Mutating a nanobody against a HicB family antitoxin

The target is a HicB family antitoxin of a toxin-antitoxin system from Cyanophyceae.

Target sequence: MTNTISHRGYVGQVTIDVEDNCLYAQLINAPKVHFTCEGQTVSELVKSFSSWIDDYIAGFSEAGLDVVQPQVLAAA

Starting nanobody, numbered sequentially along the chain: EVQLVESGGGQVETGGSLRLSCQASGSISSFNFVAWFRQRPGKEREFVATIPTRGTSTTYGSSVKGRFTISRDNAKSTVYLQMNSLKPEDTAVYYCYAWRPGYLSWGQGTQVTVSS

Computed backbone of the complex, before any changes:
């Protein structure tokens, strides 16, 4: 079982950062895009992850820029 | 209404470093994020990095991850791009881009040239 969160097909791998006392998410299914975010709770982490994805899609689309589509993960 | 002005470009040798600045004429906190893009001669504009105006979520393109660092100083209304370990393929015009729902702004660009 993996510790992941998802929004609009984008998947983030969740890690506990003991040194910084926070939760950390790293995007894992959009090639060539390296996104990370943090939160103090799962709720905050999901909100940050979801908000970024919404802003990424809208902000790049409104400027006519490429939006890297999420890939279906091949192996679980 | 909000103008973005890039600076800090120039010529540098392979392996060198440069720090780009993007100065906004108003508060950057009115945007959701600021980003850097670059355009190589004869190529389409490509994504380099983004930073939200709040929080710590940053995004990098694969070609620059580990070498470039995006940061911001909200008090100075400025976003920075620290470029280390520069390569000839990093030669491009670098553009600052700011976005919020219903409004976007591009800077004029600053030239970075990396000689071999």
């Amino acid at each position: 079982m993996t510790n992941t969160i998802s929004h609009r097909g984008y998947v983030g791998q969740v890690t506990i950062d003991v040194e910084d006392n926070c939760l950390y998410a790293q995007l894992i299914n959009a090639p060539k895009v390296h996104f990370t975010c943090e939160g103090q709770t799962v709720s905050e982490l999901v909100k940050s992850f979801s908000s970024w994805i919404d802003d990424y899609i809208a902000g790049f689309s409104e400027a006519g820029l490429d939006v890297v589509q999420p890939q279906v993960l091949a192996a679980a | 209404e909000v103008q973005l002005v890039e600076s800090g470009g120039g010529q540098v040798e392979t392996g060198g470093s440069l720090r780009l600045s993007c100065q906004a004429s108003g508060s950057i906190s009115s945007f959701n994020f600021v980003a850097w893009f670059r355009q190589r001669p004869g190529k389409e504009r490509e994504f380099v990095a983004t930073i939200p105006t709040r929080g710590t979520s940053t995004t990098y393109g694969s070609s620059v991850k580990g070498r470039f660092t995006i940061s911001r100083d909200n008090a100075k209304s400025t976003v920075y791009l620290q470029m280390n370990s520069l390569k000839p393929e990093d030669t491009a015009v670098y553009y600052c881009y700011a976005w919020r729902p219903g409004y976007l702004s591009w800077g004029q660009g600053t030239q970075v040239t990396v000689s071999s």

All structures were computed rather than measured, so every effect on binding is a prediction.

Trial 1. The CDR3 mutation p.Arg100Lys was expected to leave affinity essentially unchanged. Both positively charged side chains only grazed target Glu62, and the loss of binder Leu104's contact with target Ala63 had no evident cost. The starting nanobody remained the parent sequence.

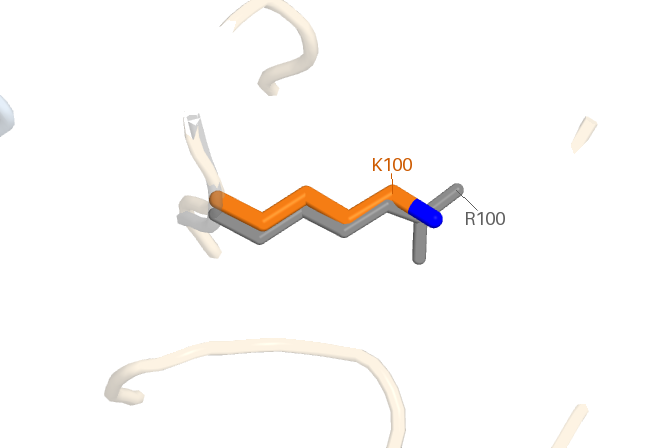
Close-up of p.Arg100Lys, with the old side chain gray and the new one orange; target residues, blue when present, are too distant to be drawn. Only one of the repeated predictions is pictured each time, with dashes for its possible hydrogen bonds; only those that persist from model to model count as bonds in the text.

Trial 2. Combining p.Asn32Lys in CDR1 with p.Thr58Ile in CDR2 made little difference to predicted affinity. Lysine still rested against target Asp55 but lacked asparagine's hydrogen bond to it. Binder residue 58 kept its hydrogen bond to target Thr36, which joined the two backbones and needed no threonine hydroxyl. Neither mutation was kept.

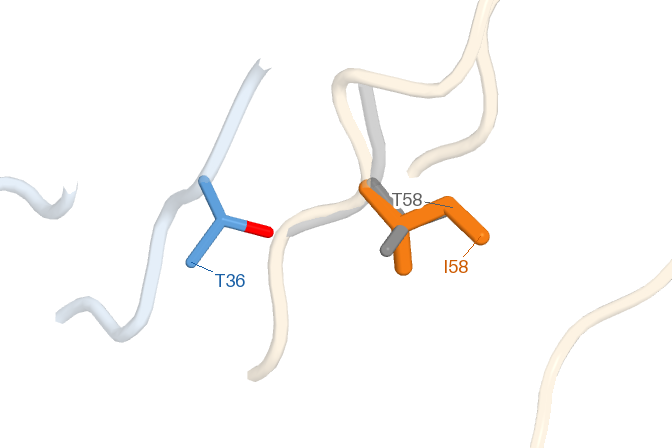
The p.Thr58Ile mutation beside target Thr36.

Trial 3. Together, p.Ser57Ala and p.Thr58Ile in CDR2 were expected to enhance affinity. Serine had touched target Phe35 and Cys37, whereas alanine lay against Phe35 and Trp52, aromatic neighbors that plausibly suited a nonpolar methyl group. Isoleucine preserved the backbone bond to target Thr36, and binder Thr56 gained a hydrogen bond to the backbone of target Glu38. Neither mutation was tested alone, and both entered the parent sequence.

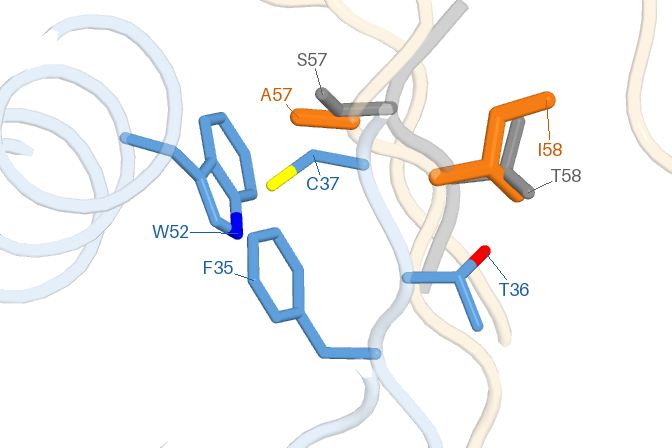
The p.Ser57Ala and p.Thr58Ile mutations with target Phe35, Thr36, Cys37 and Trp52.

Trial 4. The pair p.Asn32Lys in CDR1 and p.Thr59Tyr in CDR2 was expected to reduce affinity sharply. Lysine again gave up the hydrogen bond to target Asp55. Tyrosine leaned on target Trp52 but lost threonine's hydrogen bond to it and its contact with Phe35. Backbone contacts with target Thr36 and Glu38 also disappeared, suggesting that the bulky ring might have displaced CDR2. Both mutations were discarded.

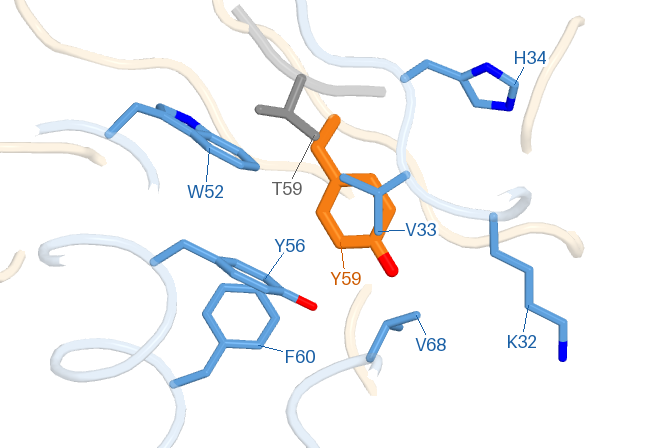
The p.Thr59Tyr mutation among target residues including Val33, Trp52, Tyr56 and Phe60.

Trial 5. With p.Pro52Ala in CDR2, affinity was expected to rise. Neither residue touched the target consistently, so the contacts did not explain the result. Removing proline's backbone constraint may have let the loop settle more comfortably. The mutation was carried forward.

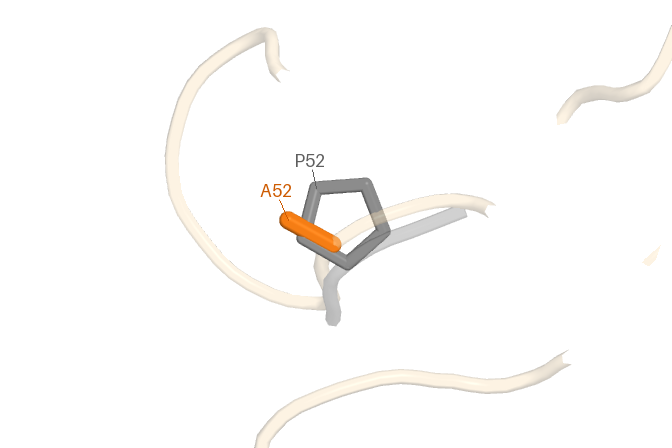
The p.Pro52Ala mutation, with no target residue near enough to draw.

Trial 6. Introducing p.Thr50Met in CDR2 and p.Trp99Pro in CDR3 was expected to reduce affinity greatly. Methionine kept threonine's contacts with target Trp52 and Phe60 and added Tyr56. Tryptophan had covered Asp55, Ala58, Gly59 and Glu62 on the target helix and hydrogen-bonded to Glu62, while proline merely brushed Gly59. Lost coverage or a constrained CDR3 backbone could have been responsible, but methionine's share was unknown. The parent sequence stood.

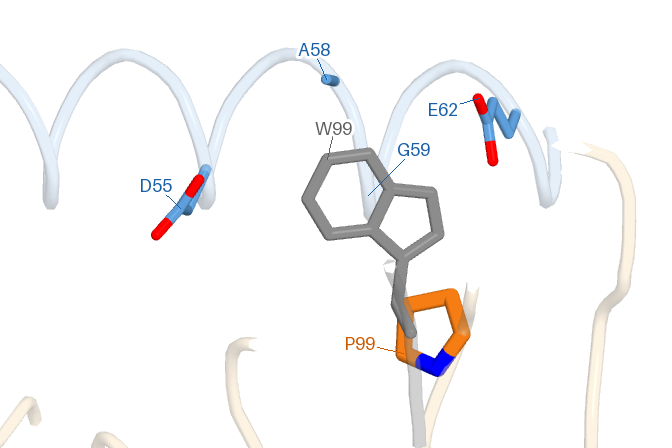
The p.Trp99Pro mutation with target Asp55, Ala58, Gly59 and Glu62.

Trial 7. After p.Tyr97Phe in CDR3, predicted affinity stayed about the same. Removing the hydroxyl eliminated a hydrogen bond to the backbone of target Gly59, while the ring still met Ala63. That bond may have mattered little, or a new one from the backbone of binder Gly102 to target Glu62 may have compensated. Tyrosine was retained.

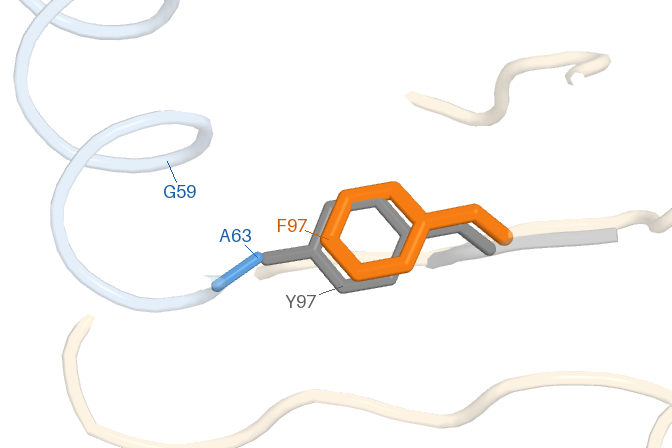
The p.Tyr97Phe mutation near target Gly59 and Ala63.

Trial 8. The CDR2 mutation p.Ile58Tyr was expected neither to enhance nor to reduce affinity appreciably. Tyrosine maintained the backbone bond to target Thr36 and also packed against that residue. Binder Ala52 reached target Trp52, but binder Thr50 and Ala57 lost touch with target Phe60 and Phe35, respectively. Gains and losses may have balanced, and isoleucine stayed.

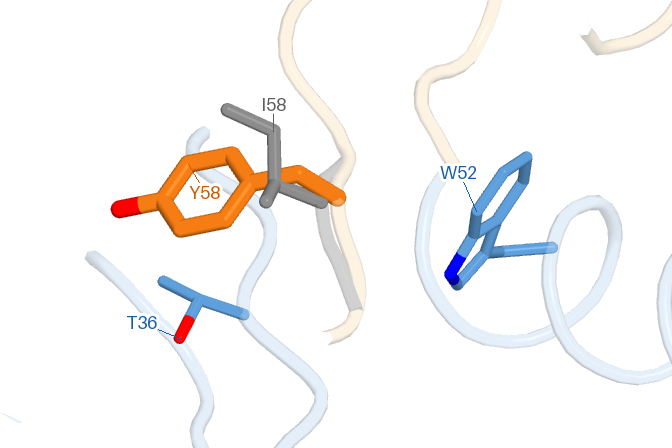
The p.Ile58Tyr mutation with target Thr36 and Trp52.

Trial 9. Making p.Thr56Asp and p.Ala57Gly together in CDR2 was expected to reduce affinity. Aspartate kept the hydrogen bond to the backbone of target Glu38 but brought two negative charges close together. Glycine lacked the methyl group that had met target Phe35 and Trp52. Repulsion, lost packing or both probably outweighed a new salt bridge between binder Arg54 and target Asp55. The pair was dropped.

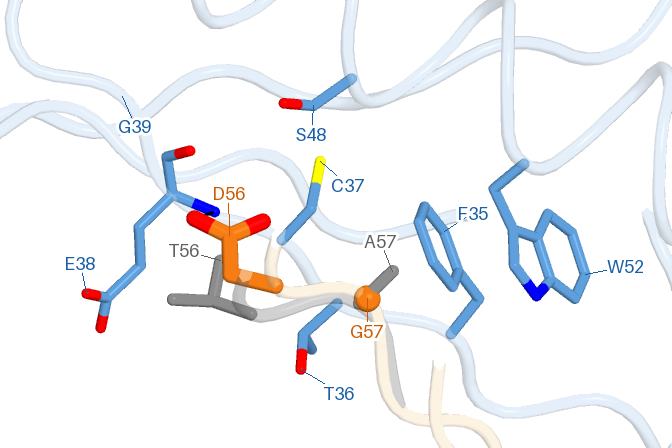
The p.Thr56Asp and p.Ala57Gly mutations with target residues including Phe35, Cys37, Glu38 and Trp52.

Trial 10. For p.Thr56Ser in CDR2, no real change in affinity was expected. Like threonine, serine sat against target Glu38 and hydrogen-bonded to its backbone, so threonine's extra methyl group seemed dispensable. The parent sequence was unchanged.

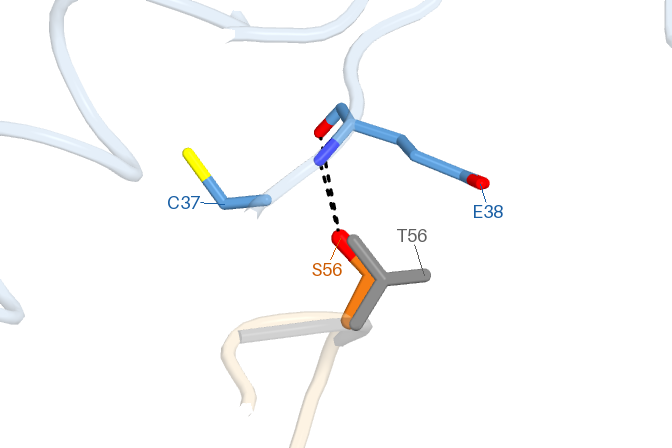
The p.Thr56Ser mutation beside target Cys37 and Glu38.

Trial 11. The CDR2 mutation p.Thr59Met was expected to enhance affinity. Threonine had touched target Phe35 and hydrogen-bonded to Trp52. Methionine gave up that bond but reached Val33 and Phe35 on the target strand as well as Trp52 and Tyr56 on the helix. Its long, flexible, nonpolar side chain probably filled this hydrophobic pocket more completely. It joined the parent sequence.

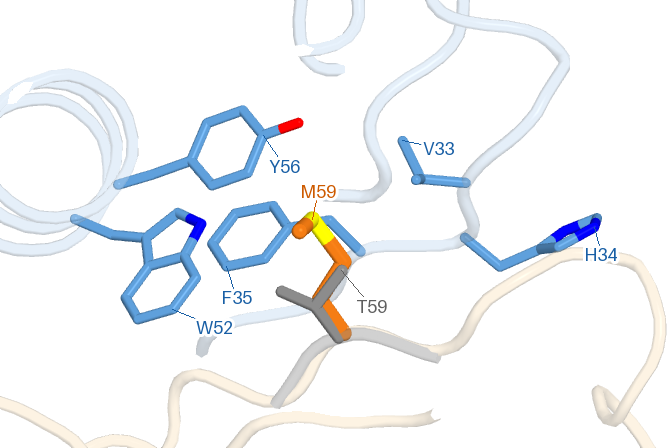
The p.Thr59Met mutation with target Val33, His34, Phe35, Trp52 and Tyr56.

Trial 12. At the same position, p.Met59Ser was expected to reduce affinity. Serine still met target Phe35 and Trp52 but no longer reached Val33 or Tyr56, and binder Phe47 also lost contact with target Val33. A short, polar side chain presumably left the pocket underfilled. Methionine was kept.

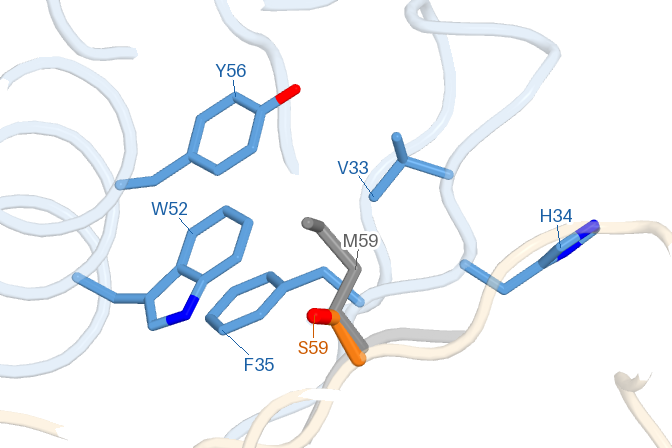
The p.Met59Ser mutation with target Val33, His34, Phe35, Trp52 and Tyr56.

Trial 13. When p.Met59Phe in CDR2 accompanied p.Leu104His in CDR3, predicted affinity fell steeply. Phenylalanine touched all of methionine's partners plus target His34, although a rigid ring can make contacts without fitting well. Leucine had rested on target Glu62 and Ala63, whereas histidine scarcely reached Glu62. Either mutation could have contributed, and neither was adopted.

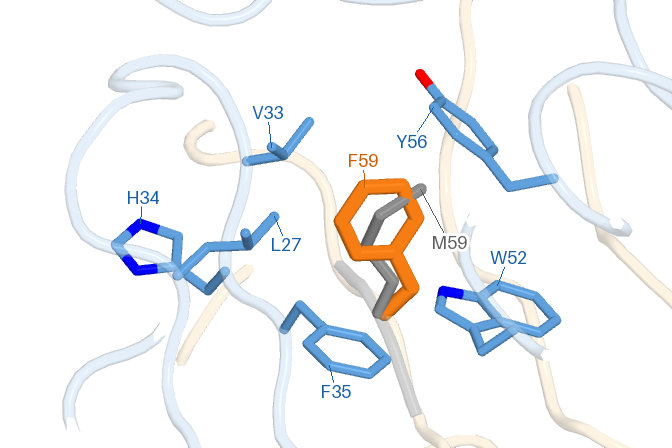
The p.Met59Phe mutation among target residues including Val33, His34, Phe35, Trp52 and Tyr56.

Trial 14. On its own, p.Met59Tyr was expected to reduce affinity markedly. Tyrosine retained methionine's packing partners and even hydrogen-bonded to target Tyr56. However, binder Phe47 parted from target Val33, and binder Ser62 lost hydrogen bonds to target His34 and the backbone of Pro31. The ring may have been too bulky to fit without disturbing the neighboring framework contacts, consistent with trials 4 and 13. Methionine remained.

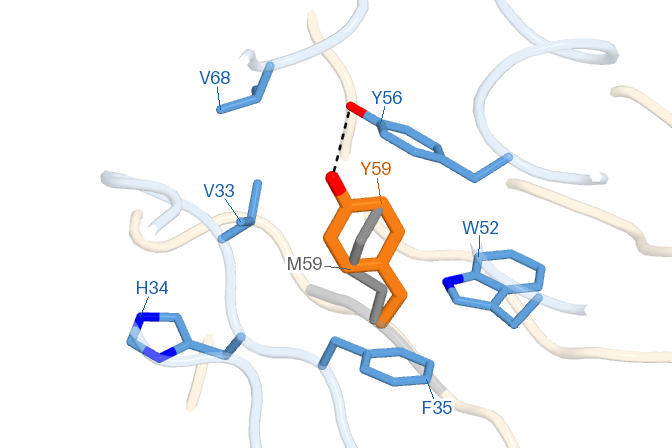
The p.Met59Tyr mutation among target residues including Val33, His34, Phe35, Trp52 and Tyr56.

Trial 15. The CDR3 mutations p.Trp99Asn and p.Gly102Asn left expected affinity much as it was. Binder Asn99 covered less of the target helix than tryptophan but kept the contact with Gly59 and the hydrogen bond to Glu62. Binder residue 102, previously only grazing that glutamate, now bonded to it through the backbone. Tryptophan thus appeared replaceable, at least in this combination. The pair was not carried forward.

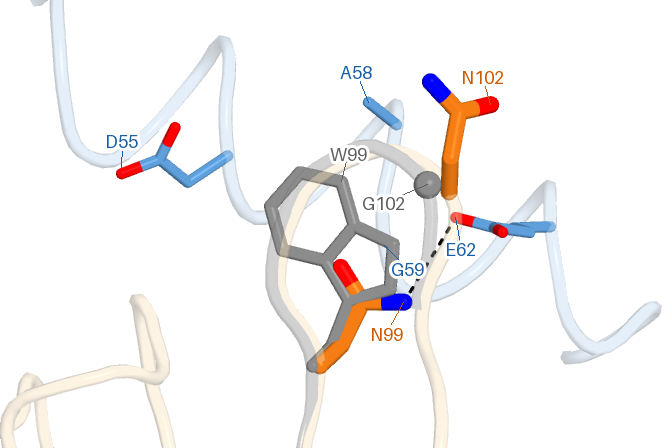
The p.Trp99Asn and p.Gly102Asn mutations with target Asp55, Ala58, Gly59 and Glu62.

Trial 16. Pairing p.Gly102Asp with p.Tyr103Arg in CDR3 was expected to have little effect on affinity. Aspartate placed a negative charge near target Glu62, while arginine, like the tyrosine before it, hardly touched that residue. Solvent or the added positive charge may have softened the repulsion. The parent sequence was retained.

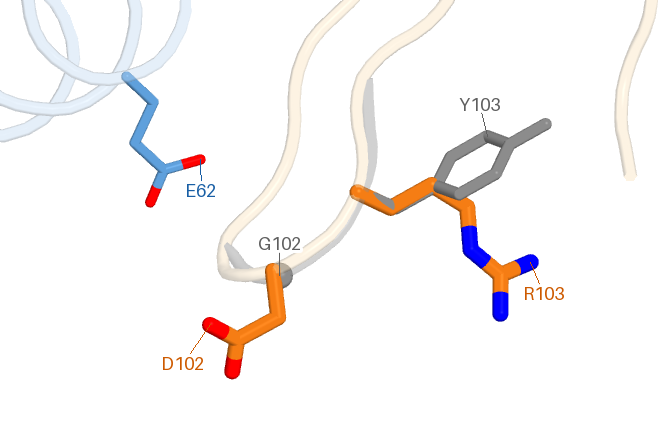
The p.Gly102Asp and p.Tyr103Arg mutations near target Glu62.

Trial 17. With p.Gly102Arg in CDR3, predicted affinity held about level. Glycine's glancing contact with target Glu62 became a backbone hydrogen bond, but arginine formed no salt bridge. Together with trials 15 and 16, this suggested a position fairly indifferent to charge. Glycine stayed.

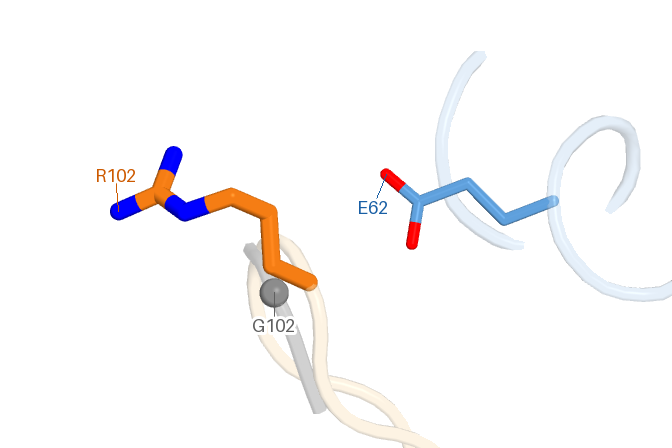
The p.Gly102Arg mutation near target Glu62.

The best design overall was the parent sequence established in trial 11, carrying p.Pro52Ala, p.Ser57Ala, p.Thr58Ile and p.Thr59Met, all in CDR2. Together these were expected to enhance affinity greatly over the starting nanobody, and the interface was modeled with confidence.

Final sequence: EVQLVESGGGQVETGGSLRLSCQASGSISSFNFVAWFRQRPGKEREFVATIATRGTAIMYGSSVKGRFTISRDNAKSTVYLQMNSLKPEDTAVYYCYAWRPGYLSWGQGTQVTVSS

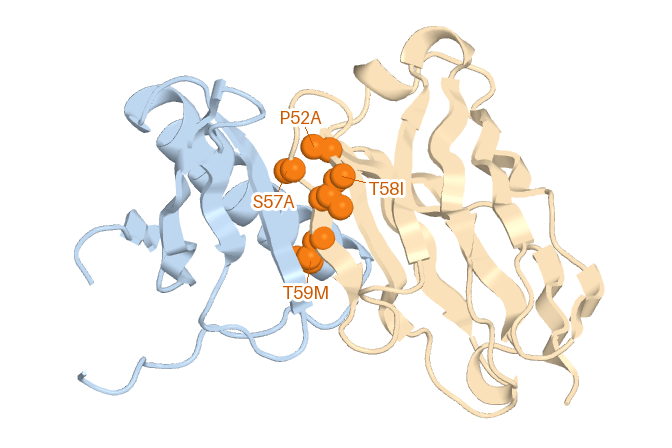
The whole final complex, with the target pale blue, the binder pale orange and side chains that differ from the start as orange spheres.

The predictions favor a binder that pairs with the target's strand and fills the hydrophobic pocket beside it. Binder Ile58, Tyr60 and Ser62 supplied backbone hydrogen bonds to target Thr36, His34 and Lys32, respectively. The clearest side-chain preference was at binder position 59, where flexible, nonpolar methionine outperformed threonine, serine and tyrosine. The models also favor alanine over proline at binder position 52, a small hydroxyl-bearing residue at 56 and, on evidence from paired mutations only, alanine at 57.

Across the target helix and adjoining Leu65, binder Phe33, Phe37, Phe47, Tyr97, Trp99, Leu104 and Trp106 provided a largely aromatic cover, and no CDR3 mutation tried enhanced predicted affinity. The predictions argue against serine or tyrosine at binder position 59. Phenylalanine there, aspartate at 56, glycine at 57, methionine at 50, proline at 99 and histidine at 104 also deserve caution, although each was tested only alongside another mutation.